The target is aspartate-semialdehyde dehydrogenase.

Target sequence: MLEEDYAKHETPVISNNSANRNVEDVPVLIPEINGVHAQIIESQKKRLGTKRGFIVVKPNCSIQSYVPPINALMEYEPQTILACTYQAISGSGKTFSECPEILDNVIPFIEGEEEKSENEPLKIWGKIERGKIVNAKNPIITTQCIRVPVTNGHLAAVYVNFKNKSSKEEIINLWENFKAPEIVLNLPSAPKKFLQYFKEDNRPQTNLDRDYENGMGISMGRLREDKVFDYKFVCLSHNTLRGAAGGGVLSAEYLTAK

Starting nanobody, numbered sequentially along the chain: QVQLVESGGGLVQPGGSLRLSCAASGFTISEIAMSWVRQAPGEGFEWVSSIFREALIVDGDSAKGRFTTSRDDAKNTLYLQMSNLQPEDTGVYYCATGALGQIQRGKASWGQGTQVTVSS

Co-folded model of the target and the binder:
């Protein structure tokens, strides 16, 4: 509501307010994935009565590790995702000195984070229908979001079922050859190679890999078949860059590109 | 030749306000992204904010709720209005061409900086 007041005074806003993520004509942008959702801004301007004012939301940092690699596999039609996130203390806006309870500890609760992590991807994969973004019905996503003693870098352990199961080699090929739309690739903050896969059994690691593509790229590893799900893997993103300021800047670059 | 000249820094007490200016020449600031960046004593650079062609602003964590970035296109000048300053805001403030990604990739042109000191 407050951010709609700013937009009504002709000030465009890139919001991190979770309430705006549920508004049907407010896009939640990952430009490499759903940049076309920016088209909804014209419908939003009509609702607000503005010429230049609008609201766009950057996604919650918790989803940014697993949404991109799953997005690259949409042709296999993901049906069910289980994701356990390992989230850095900087995601709460704190240093270790400001959060001493995390030292030598793991806190298995981040308020509101599971709901965001389960629902935001469905909007990102949604379609515009009659001036509204309609959430995707699949995949069904269940998460546990855990705070860990890491300064930066959100890691996720992911289990996934597909309607059309493919081989490990094809999945890695789709990840390694993913190409964002050309308009996005040419943006200054965009990674040149959005997704990378590590063959090493001990990668990705937050300390070693969070800065891939200046913190804007996503790293995967440990892809293998699972006894219960079709596949499981690990993925990593930089939560204060791709997941926050960097994502916001990229969205601003996208929205102001000619 | 691109030139950026920051001014408006100084000594201020905690809770105080300052308005920084960045006079640009050699290019039109409204046609590209522009940023404020700061460096505290003994620390690395911290991106503060960026402003884009459409006057779209992206704030870093340090700027939210206290700092306002703006631009006067007729004067080709970038501004940072700082309020409720705290000792942690002490440092050299720079303006730079480009946004966070261009700065990280070494593609920015920088000014000389203006010193802001917050102490009682």
């Amino acid at each position: 509501m407050l951010e709609e007041d700013y937009a009504k005074h002709e000030t465009p806003v890139i919001s991190n307010n979770s309430a705006n993520r549920n508004v049907e004509d407010v896009p939640v942008l990952i430009p490499e994935i759903n940049g076309v959702h920016a088209q909804i801004i014209e419908s939003q301007k009509k609702r607000l009565g503005t010429k230049r004012g609008f609201i766009v939301v950057k996604p919650n940092c918790s989803i940014q590790s697993y949404v991109p690699p799953i997005n690259a596999l949409m042709e296999y039609e993901p049906q069910t995702i289980l994701a356990c996130t390992y989230q850095a203390i900087s995601g709460s806006g704190k240093t270790f000195s400001e959060c001493p309870e995390i030292l030598d500890n793991v806190i298995p609760f981040i308020e509101g984070e599971e709901e965001k992590s389960e629902n935001e991807p469905l909007k990102i994969w949604g379609k515009i229908e009659r001036g509204k973004i309609v959430n995707a019905k699949n995949p069904i996503i269940t998460t546990q979001c855990i705070r860990v003693p890491v300064t930066n870098g959100h890691l996720a352990a992911v289990y996934v079922n597909f309607k059309n199961k493919s081989s490990k080699e094809e999945i890695i090929n789709l990840w390694e050859n993913f190409k964002a739309p050309e308009i996005v690739l040419n943006l200054p903050s965009a990674p040149k190679k959005f997704l990378q896969y590590f063959k090493e059994d001990n990668r990705p690691q937050t300390n070693l890999d969070r800065d891939y593509e200046n913190g804007m790229g996503i790293s995967m590893g440990r892809l293998r078949e699972d006894k219960v799900f079709d596949y499981k893997f690990v993925c990593l993103s930089h939560n204060t860059l791709r997941g926050a300021a960097g994502g916001g800047v990229l969205s601003a670059e996208y929205l102001t590109a000619k | 030749q691109v030139q950026l000249v920051e001014s408006g820094g100084g000594l201020v007490q905690p809770g105080g306000s300052l308005r920084l200016s960045c006079a640009a020449s050699g290019f039109t600031i409204s046609e590209i992204a522009m940023s404020w960046v700061r460096q505290a004593p003994g620390e690395g650079f911290e991106w503060v904010s960026s402003i884009f062609r459409e006057a779209l602003i992206v704030d870093g964590d340090s700027a939210k709720g206290r700092f306002t970035t703006s631009r006067d296109d007729a004067k080709n000048t970038l501004y940072l209005q700082m309020s409720n300053l705290q000792p942690e805001d002490t440092g050299v403030y720079y303006c730079a061409t480009g946004a966070l990604g261009q700065i990280q990739r070494g593609k920015a042109s920088w000014g000389q900086g203006t010193q802001v000191t917050v102490s009682s």

All structures and binding effects here are computed predictions, not experimental measurements.

## Mutant 1

Against the starting design, Leu56→Pro/Leu100→Tyr/Gly101→Val loses heavily on predicted affinity. Binder Leu56, in CDR2, originally rests against target Pro12, Ile14, Ala252, Leu255 and Thr256. In CDR3, Leu100 covers target Ala245 and Val249, while Gly101 grazes Pro188 and Ser189. The mutant has no reliable bound model, and the loss cannot be assigned to any one mutation.

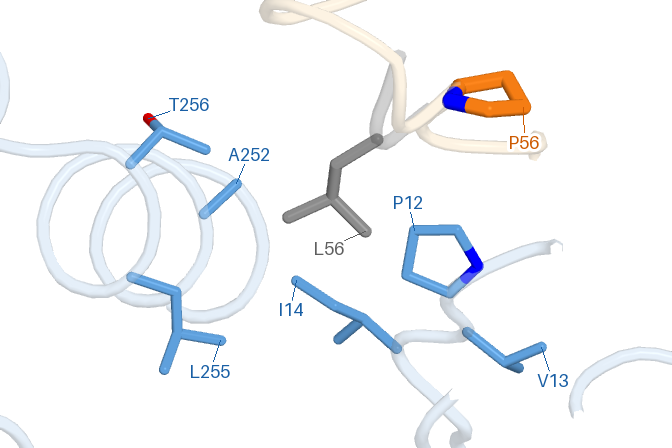
Leu56→Pro overlaid on the earlier pose near target Pro12, Ile14 and Leu255, with the old side chain gray, the new one orange and target residues blue. In every panel, a dashed line is a polar contact in that particular model; the text counts only contacts that most of the models share.

## Mutant 2

With Glu54→Asn, predicted binding is diminished. Both side chains touch target Thr256 from CDR2, although binder Leu100 now loses target Ala245. The contacts offer no clear explanation, but the negative charge may be useful with target Lys258 nearby.

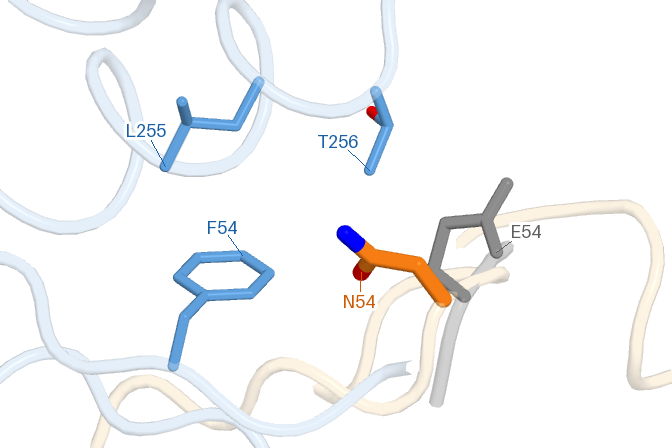
Glu54→Asn beside target Phe54, Leu255 and Thr256.

## Mutant 3

The computed affinity of Leu56→Ser comes out far behind the current lead, and no dependable pose emerges. Small, polar serine is probably unable to cover the largely nonpolar patch that leucine occupies between target Ile14 and Leu255.

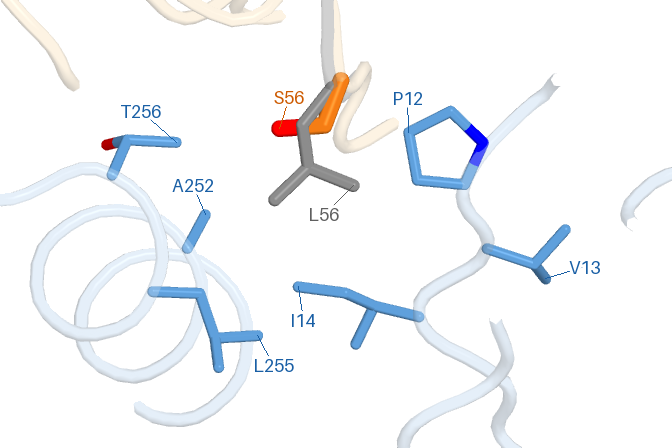
Leu56→Ser overlaid on the earlier pose near target Ile14, Ala252 and Leu255.

## Mutant 4

Introducing Leu56→Tyr greatly loosens the current lead's predicted grip, leaving its placement uncertain. Tyrosine has ample nonpolar surface, but its rigid ring and hydroxyl may not fit between target Pro12, Ile14 and Leu255. With both a smaller and a larger residue faring badly, shape seems to matter here.

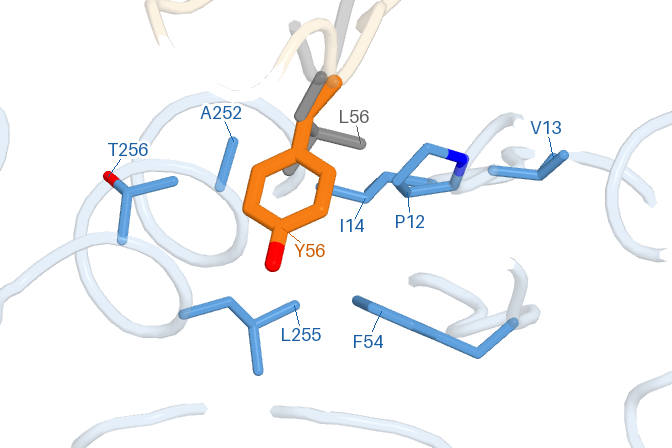
Leu56→Tyr among target Pro12, Ile14, Phe54 and Leu255.

## Mutant 5

Ala99→His/Gln102→Ala/Arg105→Leu is predicted to hurt badly. In the current lead's CDR3, Ala99 brushes target Val249 and Glu253, Gln102 leans on Pro188, and Arg105 hydrogen-bonds to the backbone of Pro188 and Ala190. No convincing complex is found for the mutant. Histidine may crowd the target, and leucine's side chain cannot hydrogen-bond, but these effects are not separated.

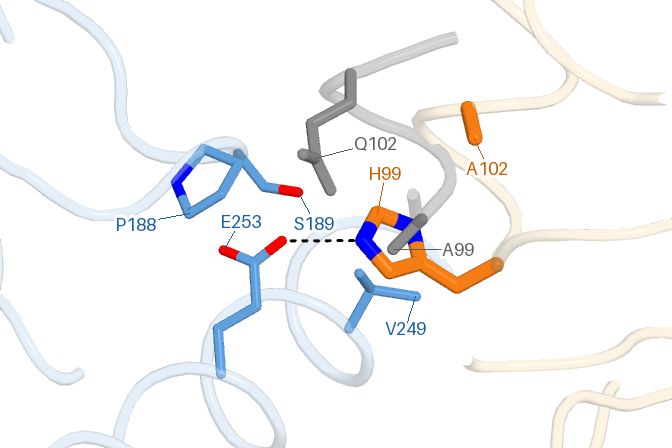
Ala99→His and Gln102→Ala with target Pro188, Ser189, Val249 and Glu253.

## Mutant 6

Against the current lead, Leu100→Ile loses by a wide margin on predicted affinity. Leucine lies on the target helix at Ala245 and Val249, whereas the isoleucine mutant cannot be placed reliably. The two residues share size and nonpolar character, so branching closer to the backbone may disturb the local fit or the shape of CDR3.

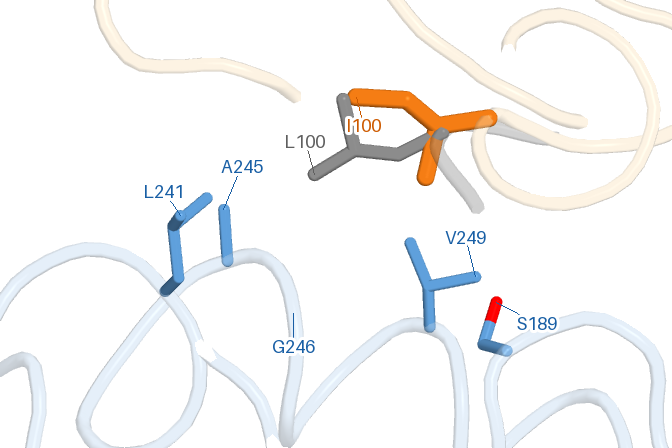
Leu100→Ile near target Leu241, Ala245 and Val249.

## Mutant 7

With Phe52→Arg/Arg53→Lys/Leu56→Tyr, modelled binding is sharply diminished and the pose is unresolved. In the current lead's CDR2, Phe52 lies against target Ala252 and Glu253, and Arg53 hydrogen-bonds to the Thr256 backbone. Leu56→Tyr already does comparable damage alone, so this mutant says little about the other two mutations.

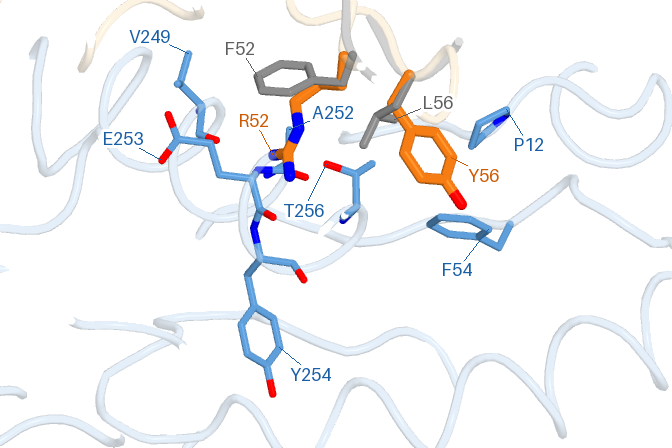
Leu56→Tyr and Phe52→Arg overlaid on the earlier pose near target Pro12, Ala252, Glu253 and Thr256.

## Mutant 8

The predicted affinity of Leu56→Asp falls far behind the current lead, with no trustworthy pose. Aspartate branches much as leucine does, but it would bring a charge against target Ile14, Ala252 and Leu255. Stripping water from that charge is probably costly.

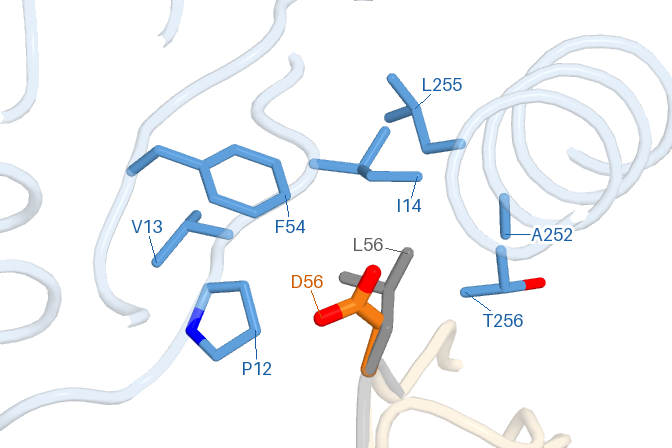
Leu56→Asp overlaid on the earlier pose near target Ile14, Ala252 and Leu255.

## Mutant 9

Introducing Arg53→Lys on its own improves the predicted grip on the target. Binder Arg53 hydrogen-bonds to the backbone of target Thr256 but also presses against Lys258, bringing positive charges together. Lysine keeps the hydrogen bond without that close approach. Since the binder's charge is unchanged, the gain plausibly comes from placing it where it meets less repulsion. This mutant becomes the current lead.

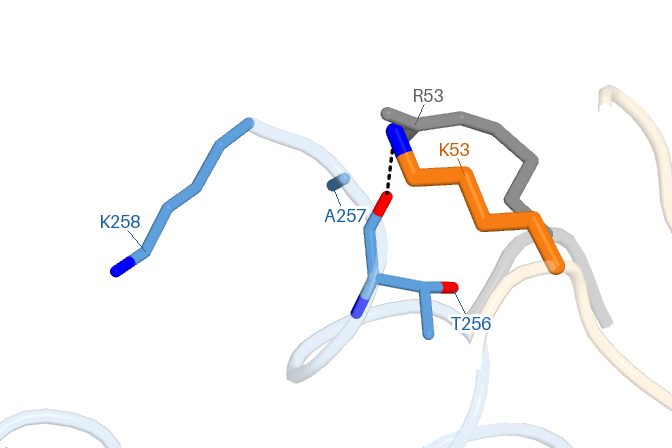
Arg53→Lys beside target Thr256, Ala257 and Lys258.

## Mutant 10

Leu100→Pro is predicted to hurt severely. In the current lead, binder Leu100 sits against target Val249, and with proline no reliable pose is found. Proline restricts the backbone, and the resulting loop shape may be a poor match with the rest of CDR3 as it stands.

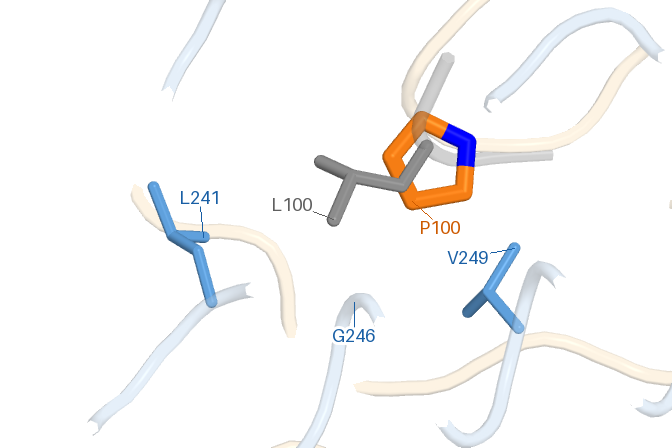
Leu100→Pro near target Leu241, Gly246 and Val249.

## Mutant 11

Against the current lead, Leu100→Pro/Gly101→Pro/Arg105→Asn wins on predicted affinity. Binder Pro100 retains the contact with target Val249. Pro101 replaces glycine's backbone hydrogen bond to target Ser189 with a ring that rests on Pro188 and Ser189. Asn105 gives up arginine's hydrogen bonds and has no lasting target contact, and binder Gln102 leaves Pro188.

The pose shifts, and CDR2 gains contacts. Binder Leu56 reaches target Phe54, while Ile57 forms backbone-to-backbone hydrogen bonds with target Pro12 and Ile14. Adjacent prolines may stiffen CDR3 in a shape that permits this seating. Leu100→Pro fares badly alone, so its effect depends on its companions, and no single mutation can take the credit. All three are carried forward in the current lead.

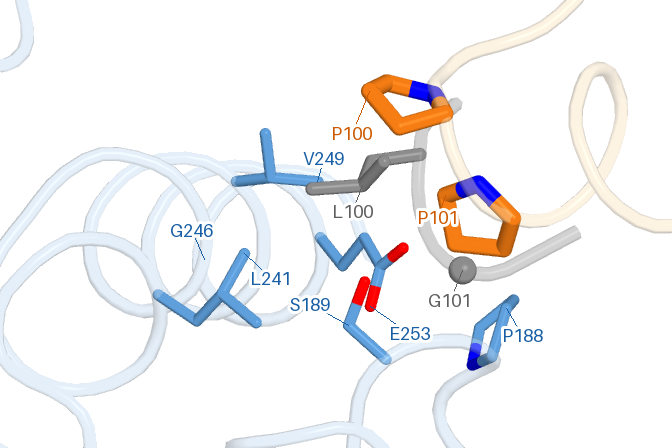
Gly101→Pro and Leu100→Pro with target Pro188, Ser189 and Val249.

## Mutant 12

With Phe52→Gly/Leu56→Phe/Ile57→Leu, predicted binding is greatly diminished and no credible pose remains. Glycine removes the ring that covers target Ala252 and Glu253. Phenylalanine at binder position 56 may be too bulky, as tyrosine seems to be. Leucine could in principle keep Ile57's backbone bonds, though it may meet target Thr11 differently. Their individual shares in the loss are unknown.

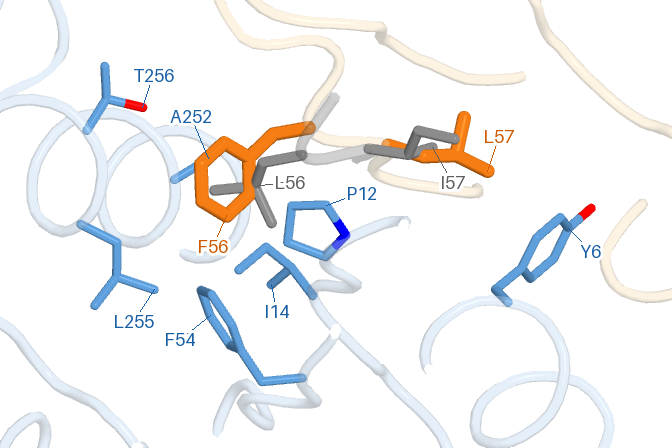
Leu56→Phe and Ile57→Leu with target Tyr6, Pro12, Ile14 and Leu255.

## Mutant 13

The computed affinity of Ala55→Gly/Pro101→Ala/Ala108→Gly comes out far behind the current lead, and its placement is uncertain. Before mutation, binder Ala55 only skims target Thr11 and Pro12, Ala108 has no persistent contact, and Pro101 rests on Pro188 and Ser189. Losing the proline ring may matter, but all three mutations also allow more backbone motion, which could unsettle both loops.

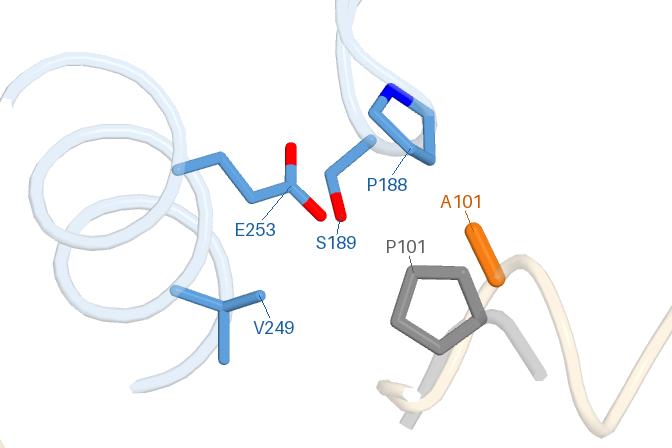
Pro101→Ala with target Pro188, Ser189, Val249 and Glu253.

## Mutant 14

Introducing Ala55→Ile leaves the predicted grip about unchanged. Where alanine hardly reaches the target, isoleucine settles against Pro12, Ile14, Ala252, Leu255 and Thr256, the patch used by binder Leu56. The pose shifts, with binder Lys53 now resting on target Thr256 and binder Glu54 on Pro12.

In exchange, binder Leu56 loses target Pro12 and Val13, binder Trp47 loses Val249, and binder Glu43 approaches the similarly charged target Glu98. The gains and losses appear to cancel, and the mutation is not kept.

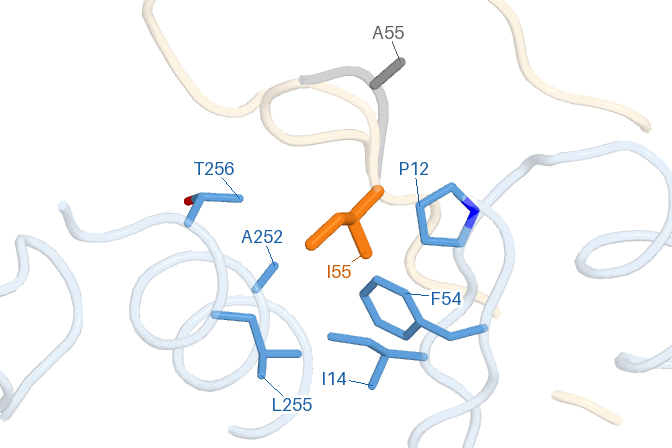
Ala55→Ile near target Pro12, Ile14, Ala252 and Leu255, with the old binder overlaid on the new pose.

## The final design and what the predictions favor

Mutant 11 is the best design overall. It carries Arg53→Lys/Leu100→Pro/Gly101→Pro/Arg105→Asn and is predicted to bind far better than the start, with moderate confidence in the modelled interface.

Final sequence: QVQLVESGGGLVQPGGSLRLSCAASGFTISEIAMSWVRQAPGEGFEWVSSIFKEALIVDGDSAKGRFTTSRDDAKNTLYLQMSNLQPEDTGVYYCATGAPPQIQNGKASWGQGTQVTVSS

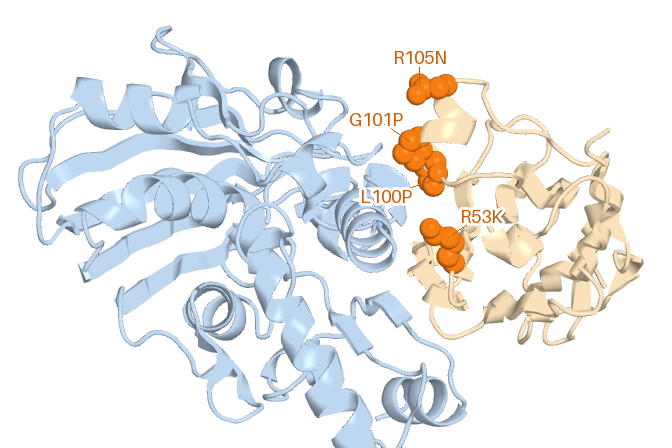
The whole final complex, with the target pale blue, the binder pale orange and side chains that differ from the start as orange spheres.

The predictions favor a nonpolar core built around binder Leu56, which meets target Pro12, Val13, Ile14, Phe54, Ala252, Leu255 and Thr256. Beside it, binder Ile57 pairs its backbone with target Pro12 and Ile14. Aromatic and aliphatic side chains cover the target helix, with binder Trp47 on Ala245 and Val249, Phe52 on Ala252 and Glu253, and Val58 on Gly248 and Val249, though none of these is tested alone.

At the polar edge, lysine is favored over arginine at binder position 53, and glutamate over asparagine at 54. In the final model, binder Glu54 forms a salt bridge with target Lys258, and framework Thr68 hydrogen-bonds to target Tyr6. In CDR3, the favored combination is Pro100 on target Val249 and Pro101 on Pro188 and Ser189, together with Asn105.

The predictions argue against small polar, charged or aromatic replacements for binder Leu56, against crowding target Lys258 with positive charge, and against swapping binder Leu100 for isoleucine or proline in isolation. Extra bulk at position 55 brings no net predicted gain.